Binder design against a cyanobacterial Knr4/Smi1-like domain-containing protein

The target is a Knr4/Smi1-like domain-containing protein from Cyanophyceae.

Target sequence: MSIVTNHPLDFLKNNLKDNKPCSLNEVRELEKALDISLPQVYIDLLLILGHGARDFWKGEDCFFKHLPSLQVWAAELLDEDKSLVKLPSDAFVFFMHQGYQFSFFKTSEGQDPPIYHYSEGQNNKIFVQIHDCFSDFLEAEINLFSEYN

Starting minibinder sequence: MKTLEERIDDIVERFEKYDEREKKDPDIDAEEMFEIQDDLLDVVAENLLGLTEEQKERLLPVLRNYQKVKKREARALQ

All structures here are computed, and every statement about binding is a prediction drawn from a modeled interface, not a measurement.

The first design, Leu48Pro/Leu63Ala, is predicted to bind far worse than the starting binder, which serves as the reference until bettered. In the reference, loop residue Leu48 rests against target Glu29, Leu30, Phe64 and Pro68, and Leu63, in helix 3, against target Ser69, Val72 and Trp73. The variant cannot be placed reliably, so lost nonpolar packing is only a plausible explanation.

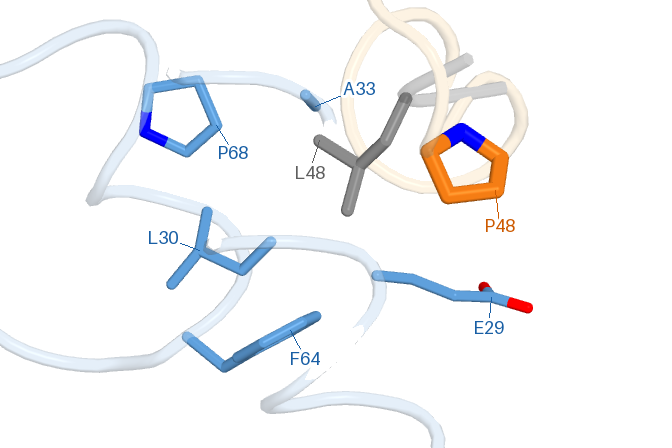
Leu48Pro near target Leu30, Phe64 and Pro68, with the old side chain gray, the new one orange and target residues blue. Only one of the repeated predictions is pictured each time, with dashes for its possible hydrogen bonds; some don't hold up in repeat predictions, and the text doesn't count them.

Gln37Phe is predicted to bind worse. Gln37, in the binder's helix 2, only grazes target Trp73, and the phenyl ring finds no lasting partner. Binder Leu41 and Leu63 also lose contacts with that tryptophan, suggesting that the ring unsettles nearby packing.

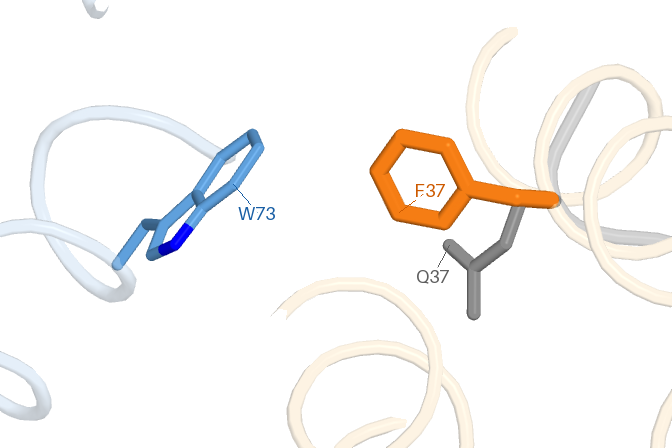
Gln37Phe beside target Trp73.

With Leu48Trp/Lys71Asn, predicted binding is far worse. Lys71, in helix 3, normally forms salt bridges with target Glu80 and Glu120. No dependable model of the complex emerges, and either the lost charge or the bulky indole at 48 could be responsible.

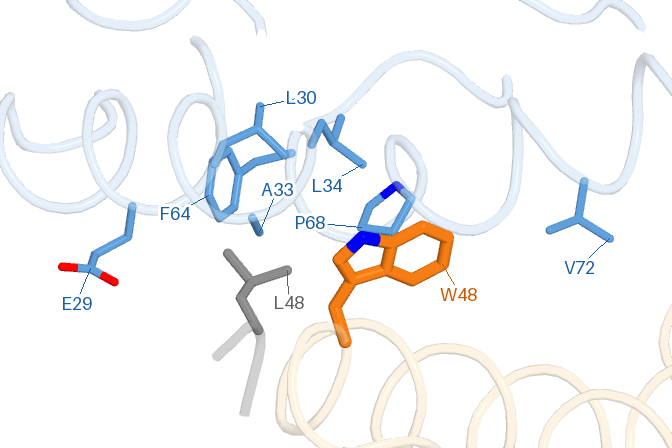
Leu48Trp among target Leu30, Leu34, Phe64 and Pro68.

Leu41Ser/Leu48Phe is also predicted to bind far worse. In helix 2, the small serine keeps the leucine's contact with target Lys65 but not with Trp73. Phe48 retains target Leu30 and Phe64 and reaches Ala33, while leaving Glu29 and Pro68. Both sites change their packing, so neither can be singled out.

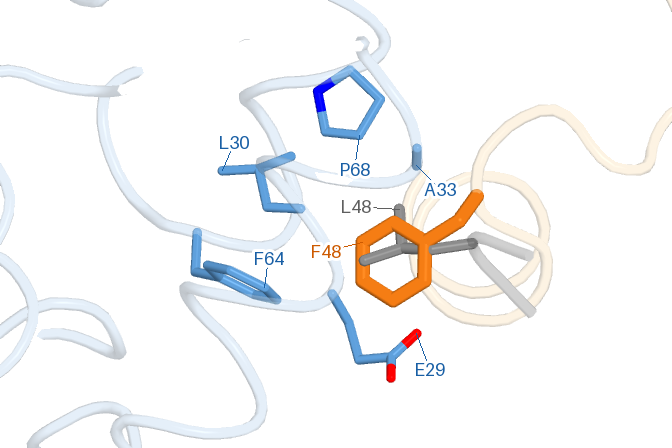
Leu48Phe with target Leu30, Ala33, Phe64 and Pro68.

Gln67Arg is predicted to bind better and becomes the reference. The glutamine, in helix 3, packs and hydrogen-bonds only with target Trp73. Arginine lies along target Trp73, Leu77 and Met96, forms salt bridges with Glu80 and Glu120, and hydrogen-bonds to the Gly99 backbone. A long chain with a positive tip appears to suit this greasy, acid-edged patch, even though binder Lys71 and Arg75 give up salt bridges to those glutamates.

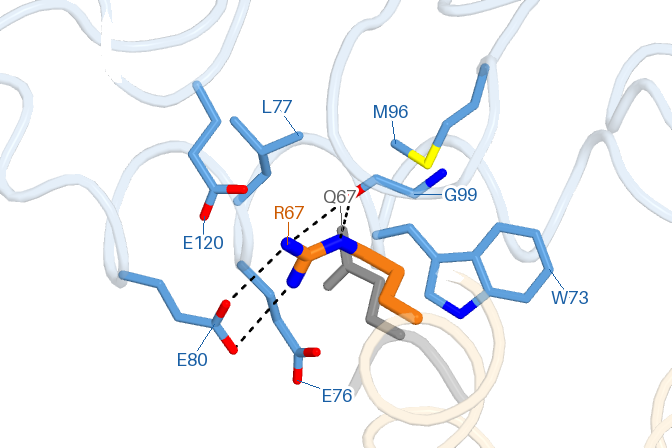
Gln67Arg amid target Trp73, Leu77, Glu80, Met96, Gly99 and Glu120.

Arg67Glu is predicted to bind worse than this new reference. Of the arginine's contacts, glutamate keeps only the packing on target Trp73. It also brings a negative charge close to target Glu80, where repulsion is likely.

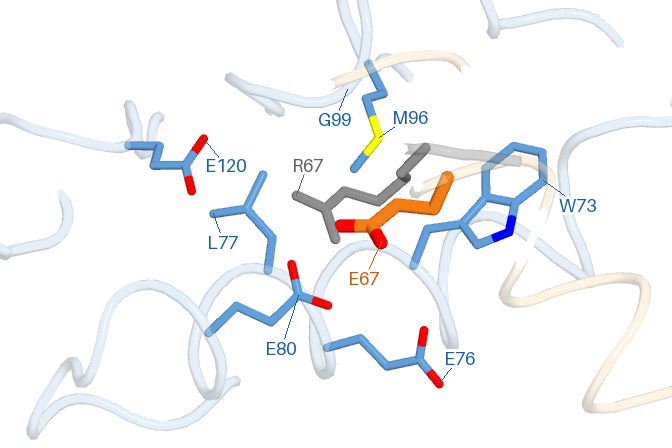
Arg67Glu near target Trp73, Glu80 and Glu120.

For Arg67Met, the prediction is worse binding. Methionine still lies against target Trp73 and Met96, but misses Leu77 and cannot replace the salt bridges or the hydrogen bond to Gly99. Partial nonpolar packing alone seems insufficient here.

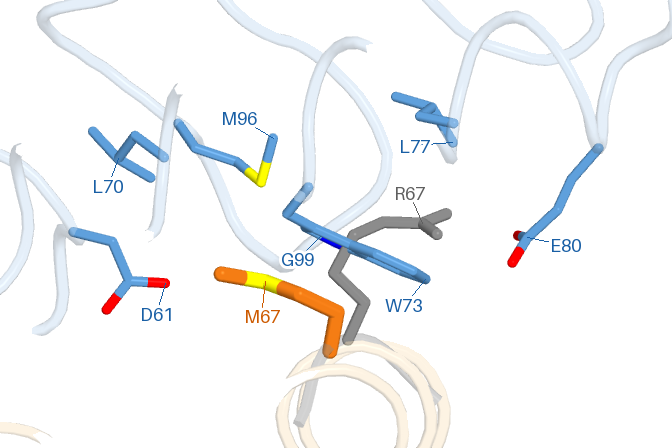
Arg67Met with target Trp73, Leu77, Glu80 and Met96.

Leu41Ile/Ala74Val is predicted to bind worse. Ile41 keeps target Lys65 and Trp73 and adds His66, while Val74, in helix 3, touches target Gln98 as alanine does. These contacts do not explain the decline, but losses elsewhere might, including the salt bridge from binder Lys70 to target Asp61.

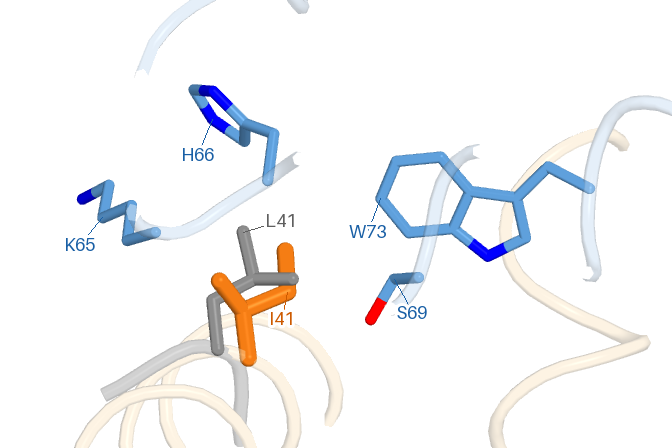
Leu41Ile beside target Lys65, His66 and Trp73.

Leu48Arg is predicted to bind far worse. Arginine forms a salt bridge with target Glu29 and touches Ala33 and Phe64, but abandons Leu30 and Pro68. As a lone substitution, it suggests that a charge pair is a poor trade for leucine's fit in this largely nonpolar site.

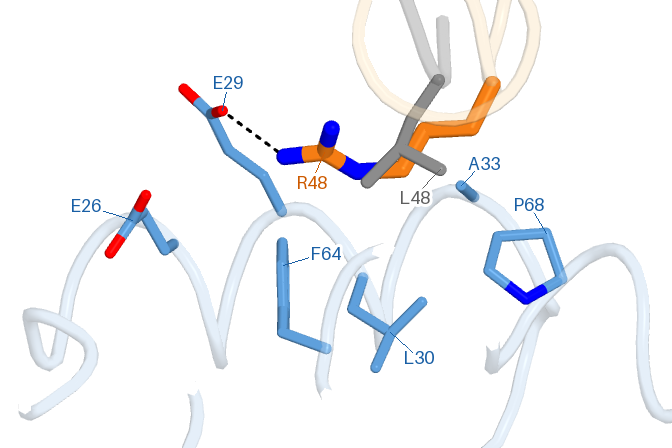
Leu48Arg among target Glu29, Leu30, Ala33, Phe64 and Pro68.

Tyr66Leu/Arg67Tyr is predicted to bind about as well as the reference, which is retained. At 66, in helix 3, leucine loses the tyrosine's hydrogen bond to target Asp61 and its packing on Trp73. Tyr67 makes no salt bridges, but spreads over target Trp73, Glu76, Leu77 and Gly99 and preserves the hydrogen bond to the Gly99 backbone. This broad packing, with small gains elsewhere, may offset the losses.

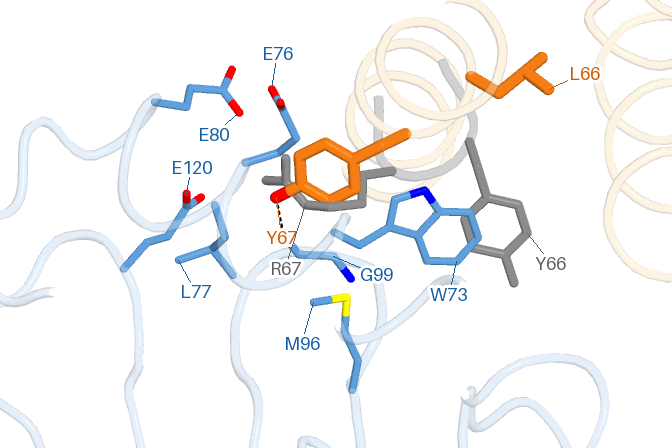
Arg67Tyr and Tyr66Leu, with target Trp73, Glu76, Leu77 and Gly99.

Predicted binding is worse for Leu48Ala/Arg64Tyr. Alanine gives up the leucine's packing and merely brushes target Ala33, whereas Tyr64, in helix 3, leans on target Glu76 as the arginine does. The vacated site at 48 is the likelier cause, though the removed charge could contribute.

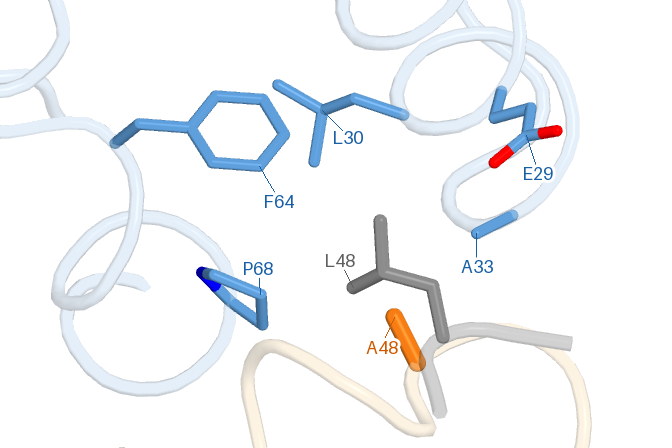
Leu48Ala near target Leu30, Ala33 and Pro68.

Tyr66Arg is predicted to bind better and joins Gln67Arg in the reference. Arginine maintains the packing on target Trp73 and turns the hydrogen bond with target Asp61 into a salt bridge, probably a better match for that carboxylate. Further along the binder helix, Lys68 now pairs with target Glu76, and Lys71 regains target Glu80.

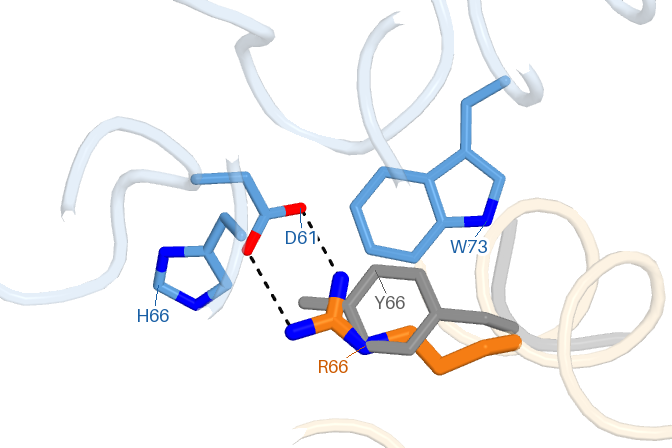
Tyr66Arg with target Asp61, His66 and Trp73.

Lys70Ala is predicted to bind far worse. From helix 3, the lysine hydrogen-bonds to the backbone of target Gly59, pairs with Asp61 and rests on Gln98. Alanine retains only a faint contact with Gln98, which implies that the lysine's reach and charge anchor the binder to these target loops.

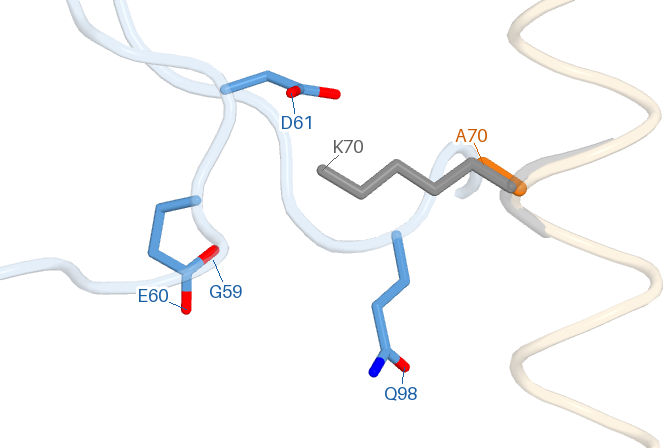
Lys70Ala facing target Gly59, Asp61 and Gln98.

Leu60Ala/Arg75Tyr, both in helix 3, is predicted to bind worse. Ala60 loses the leucine's marginal contact with target Val72. Tyr75 packs against target Tyr100 and Glu120, but offers Glu120 a hydrogen bond in place of a salt bridge. Binder Lys68 also parts from target Glu76, so weaker charge pairing is a possible cause.

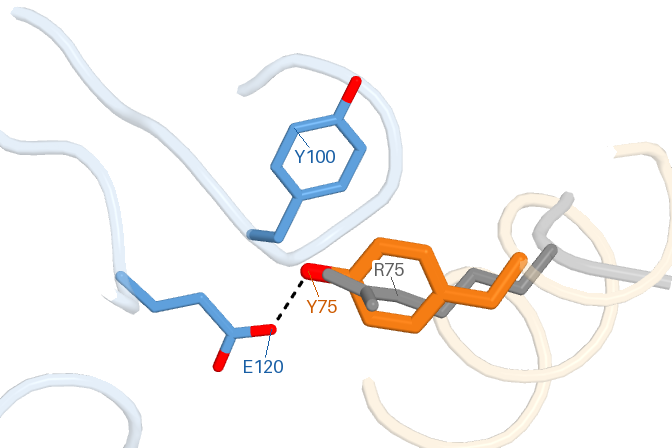
Arg75Tyr beside target Tyr100 and Glu120.

For Leu49Phe, binding is predicted to be far worse. The loop leucine sits on target Lys32 and Ala33, whereas phenylalanine shifts to Ala33 and Leu34. Binder Leu48 loses target Phe64 and some helix 3 contacts lapse, suggesting that the ring disturbs the fit beyond its own site.

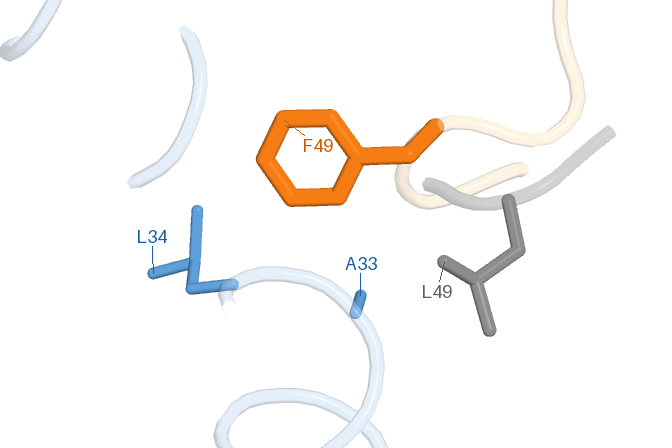
Leu49Phe near target Ala33 and Leu34, with the old binder laid onto the new pose.

Lys68Ala/Lys70Tyr is predicted to bind worse. Ala68 forfeits the salt bridge to target Glu76. Tyr70 hydrogen-bonds to target Asp61 and covers Gln98 and Gly99, but lacks the lysine's charge and its bond to Gly59. These remaining contacts may be why the drop is smaller than with alanine at 70.

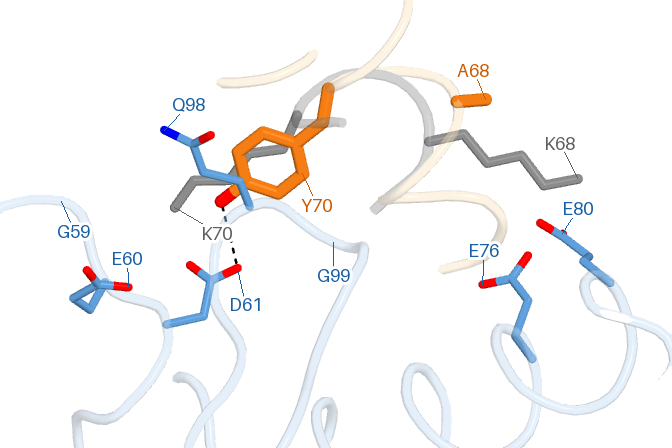
Lys70Tyr and Lys68Ala, with target Gly59, Asp61, Glu76, Gln98 and Gly99.

Leu49Ile/Arg66Lys is predicted to bind far worse. Isoleucine touches the same target residues as leucine, Lys32 and Ala33. Lys66 stays on target Trp73 but loses the salt bridge to Asp61. That loss alone hardly explains so large a drop, since Leu66 also lacks the contact, and isoleucine's different branching may matter too.

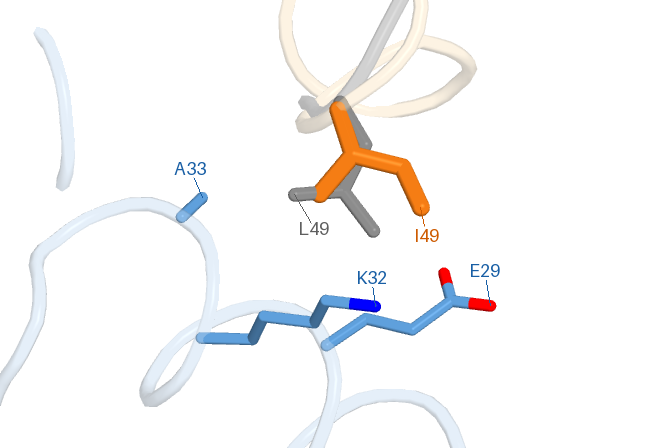
Leu49Ile with target Glu29, Lys32 and Ala33.

Val44Leu/Leu63Gln is predicted to bind better, and both substitutions enter the reference. In helix 2, Leu44 gives up the valine's packing on target Pro68 and only skims Ser69. Gln63 no longer packs on target Trp73, but keeps the backbone hydrogen bond to it, stays against Ser69 and Val72, and adds a hydrogen bond to Ser69. That polar pairing could explain the gain, although neither substitution is tested alone.

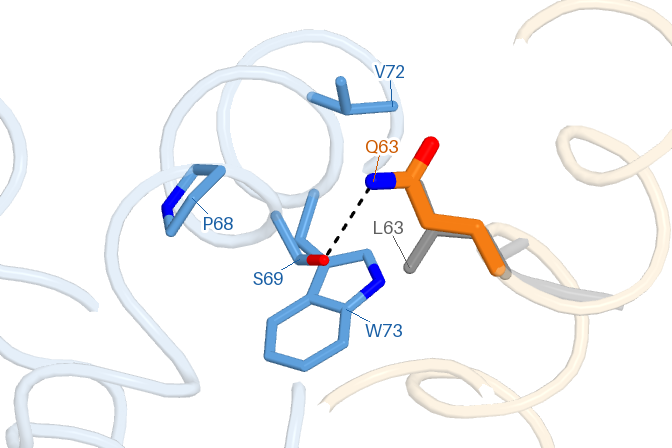
Leu63Gln beside target Ser69, Val72 and Trp73.

The best design overall is Val44Leu/Leu63Gln/Tyr66Arg/Gln67Arg. Its interface is modeled with confidence, and it is predicted to bind far better than the starting binder.

Final sequence: MKTLEERIDDIVERFEKYDEREKKDPDIDAEEMFEIQDDLLDVLAENLLGLTEEQKERLLPVQRNRRKVKKREARALQ

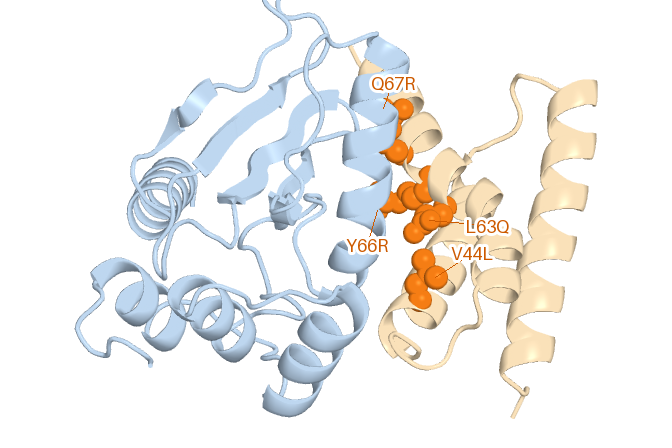
The final complex, with the target pale blue, the binder pale orange and side chains that differ from the start as orange spheres.

Against this target, the predictions favor long, positively charged side chains along binder helix 3. Arg66 and Lys70 serve target Asp61, while Arg67 combines packing on target Trp73, Leu77 and Met96 with salt bridges to Glu76 and Glu80. These are the best-supported choices, although tyrosine at 67 holds level when paired with Leu66. Binder Lys68, Lys71 and Arg75 extend the charge pairing across target Glu76, Glu80 and Glu120, but are only tested in double substitutions.

The predictions also favor leucine at binder positions 48 and 49, over the target patch formed by Leu30, Ala33, Phe64 and Pro68. Between the two regions, they support keeping binder Leu41 against target Lys65 and Trp73, and pairing Leu44 with a Gln63 that can hydrogen-bond to target Ser69. They disfavor glutamate or methionine at 67, shortening Lys70, phenylalanine at 37 or 49, and arginine at 48, where every design that replaces the leucine is predicted to bind worse.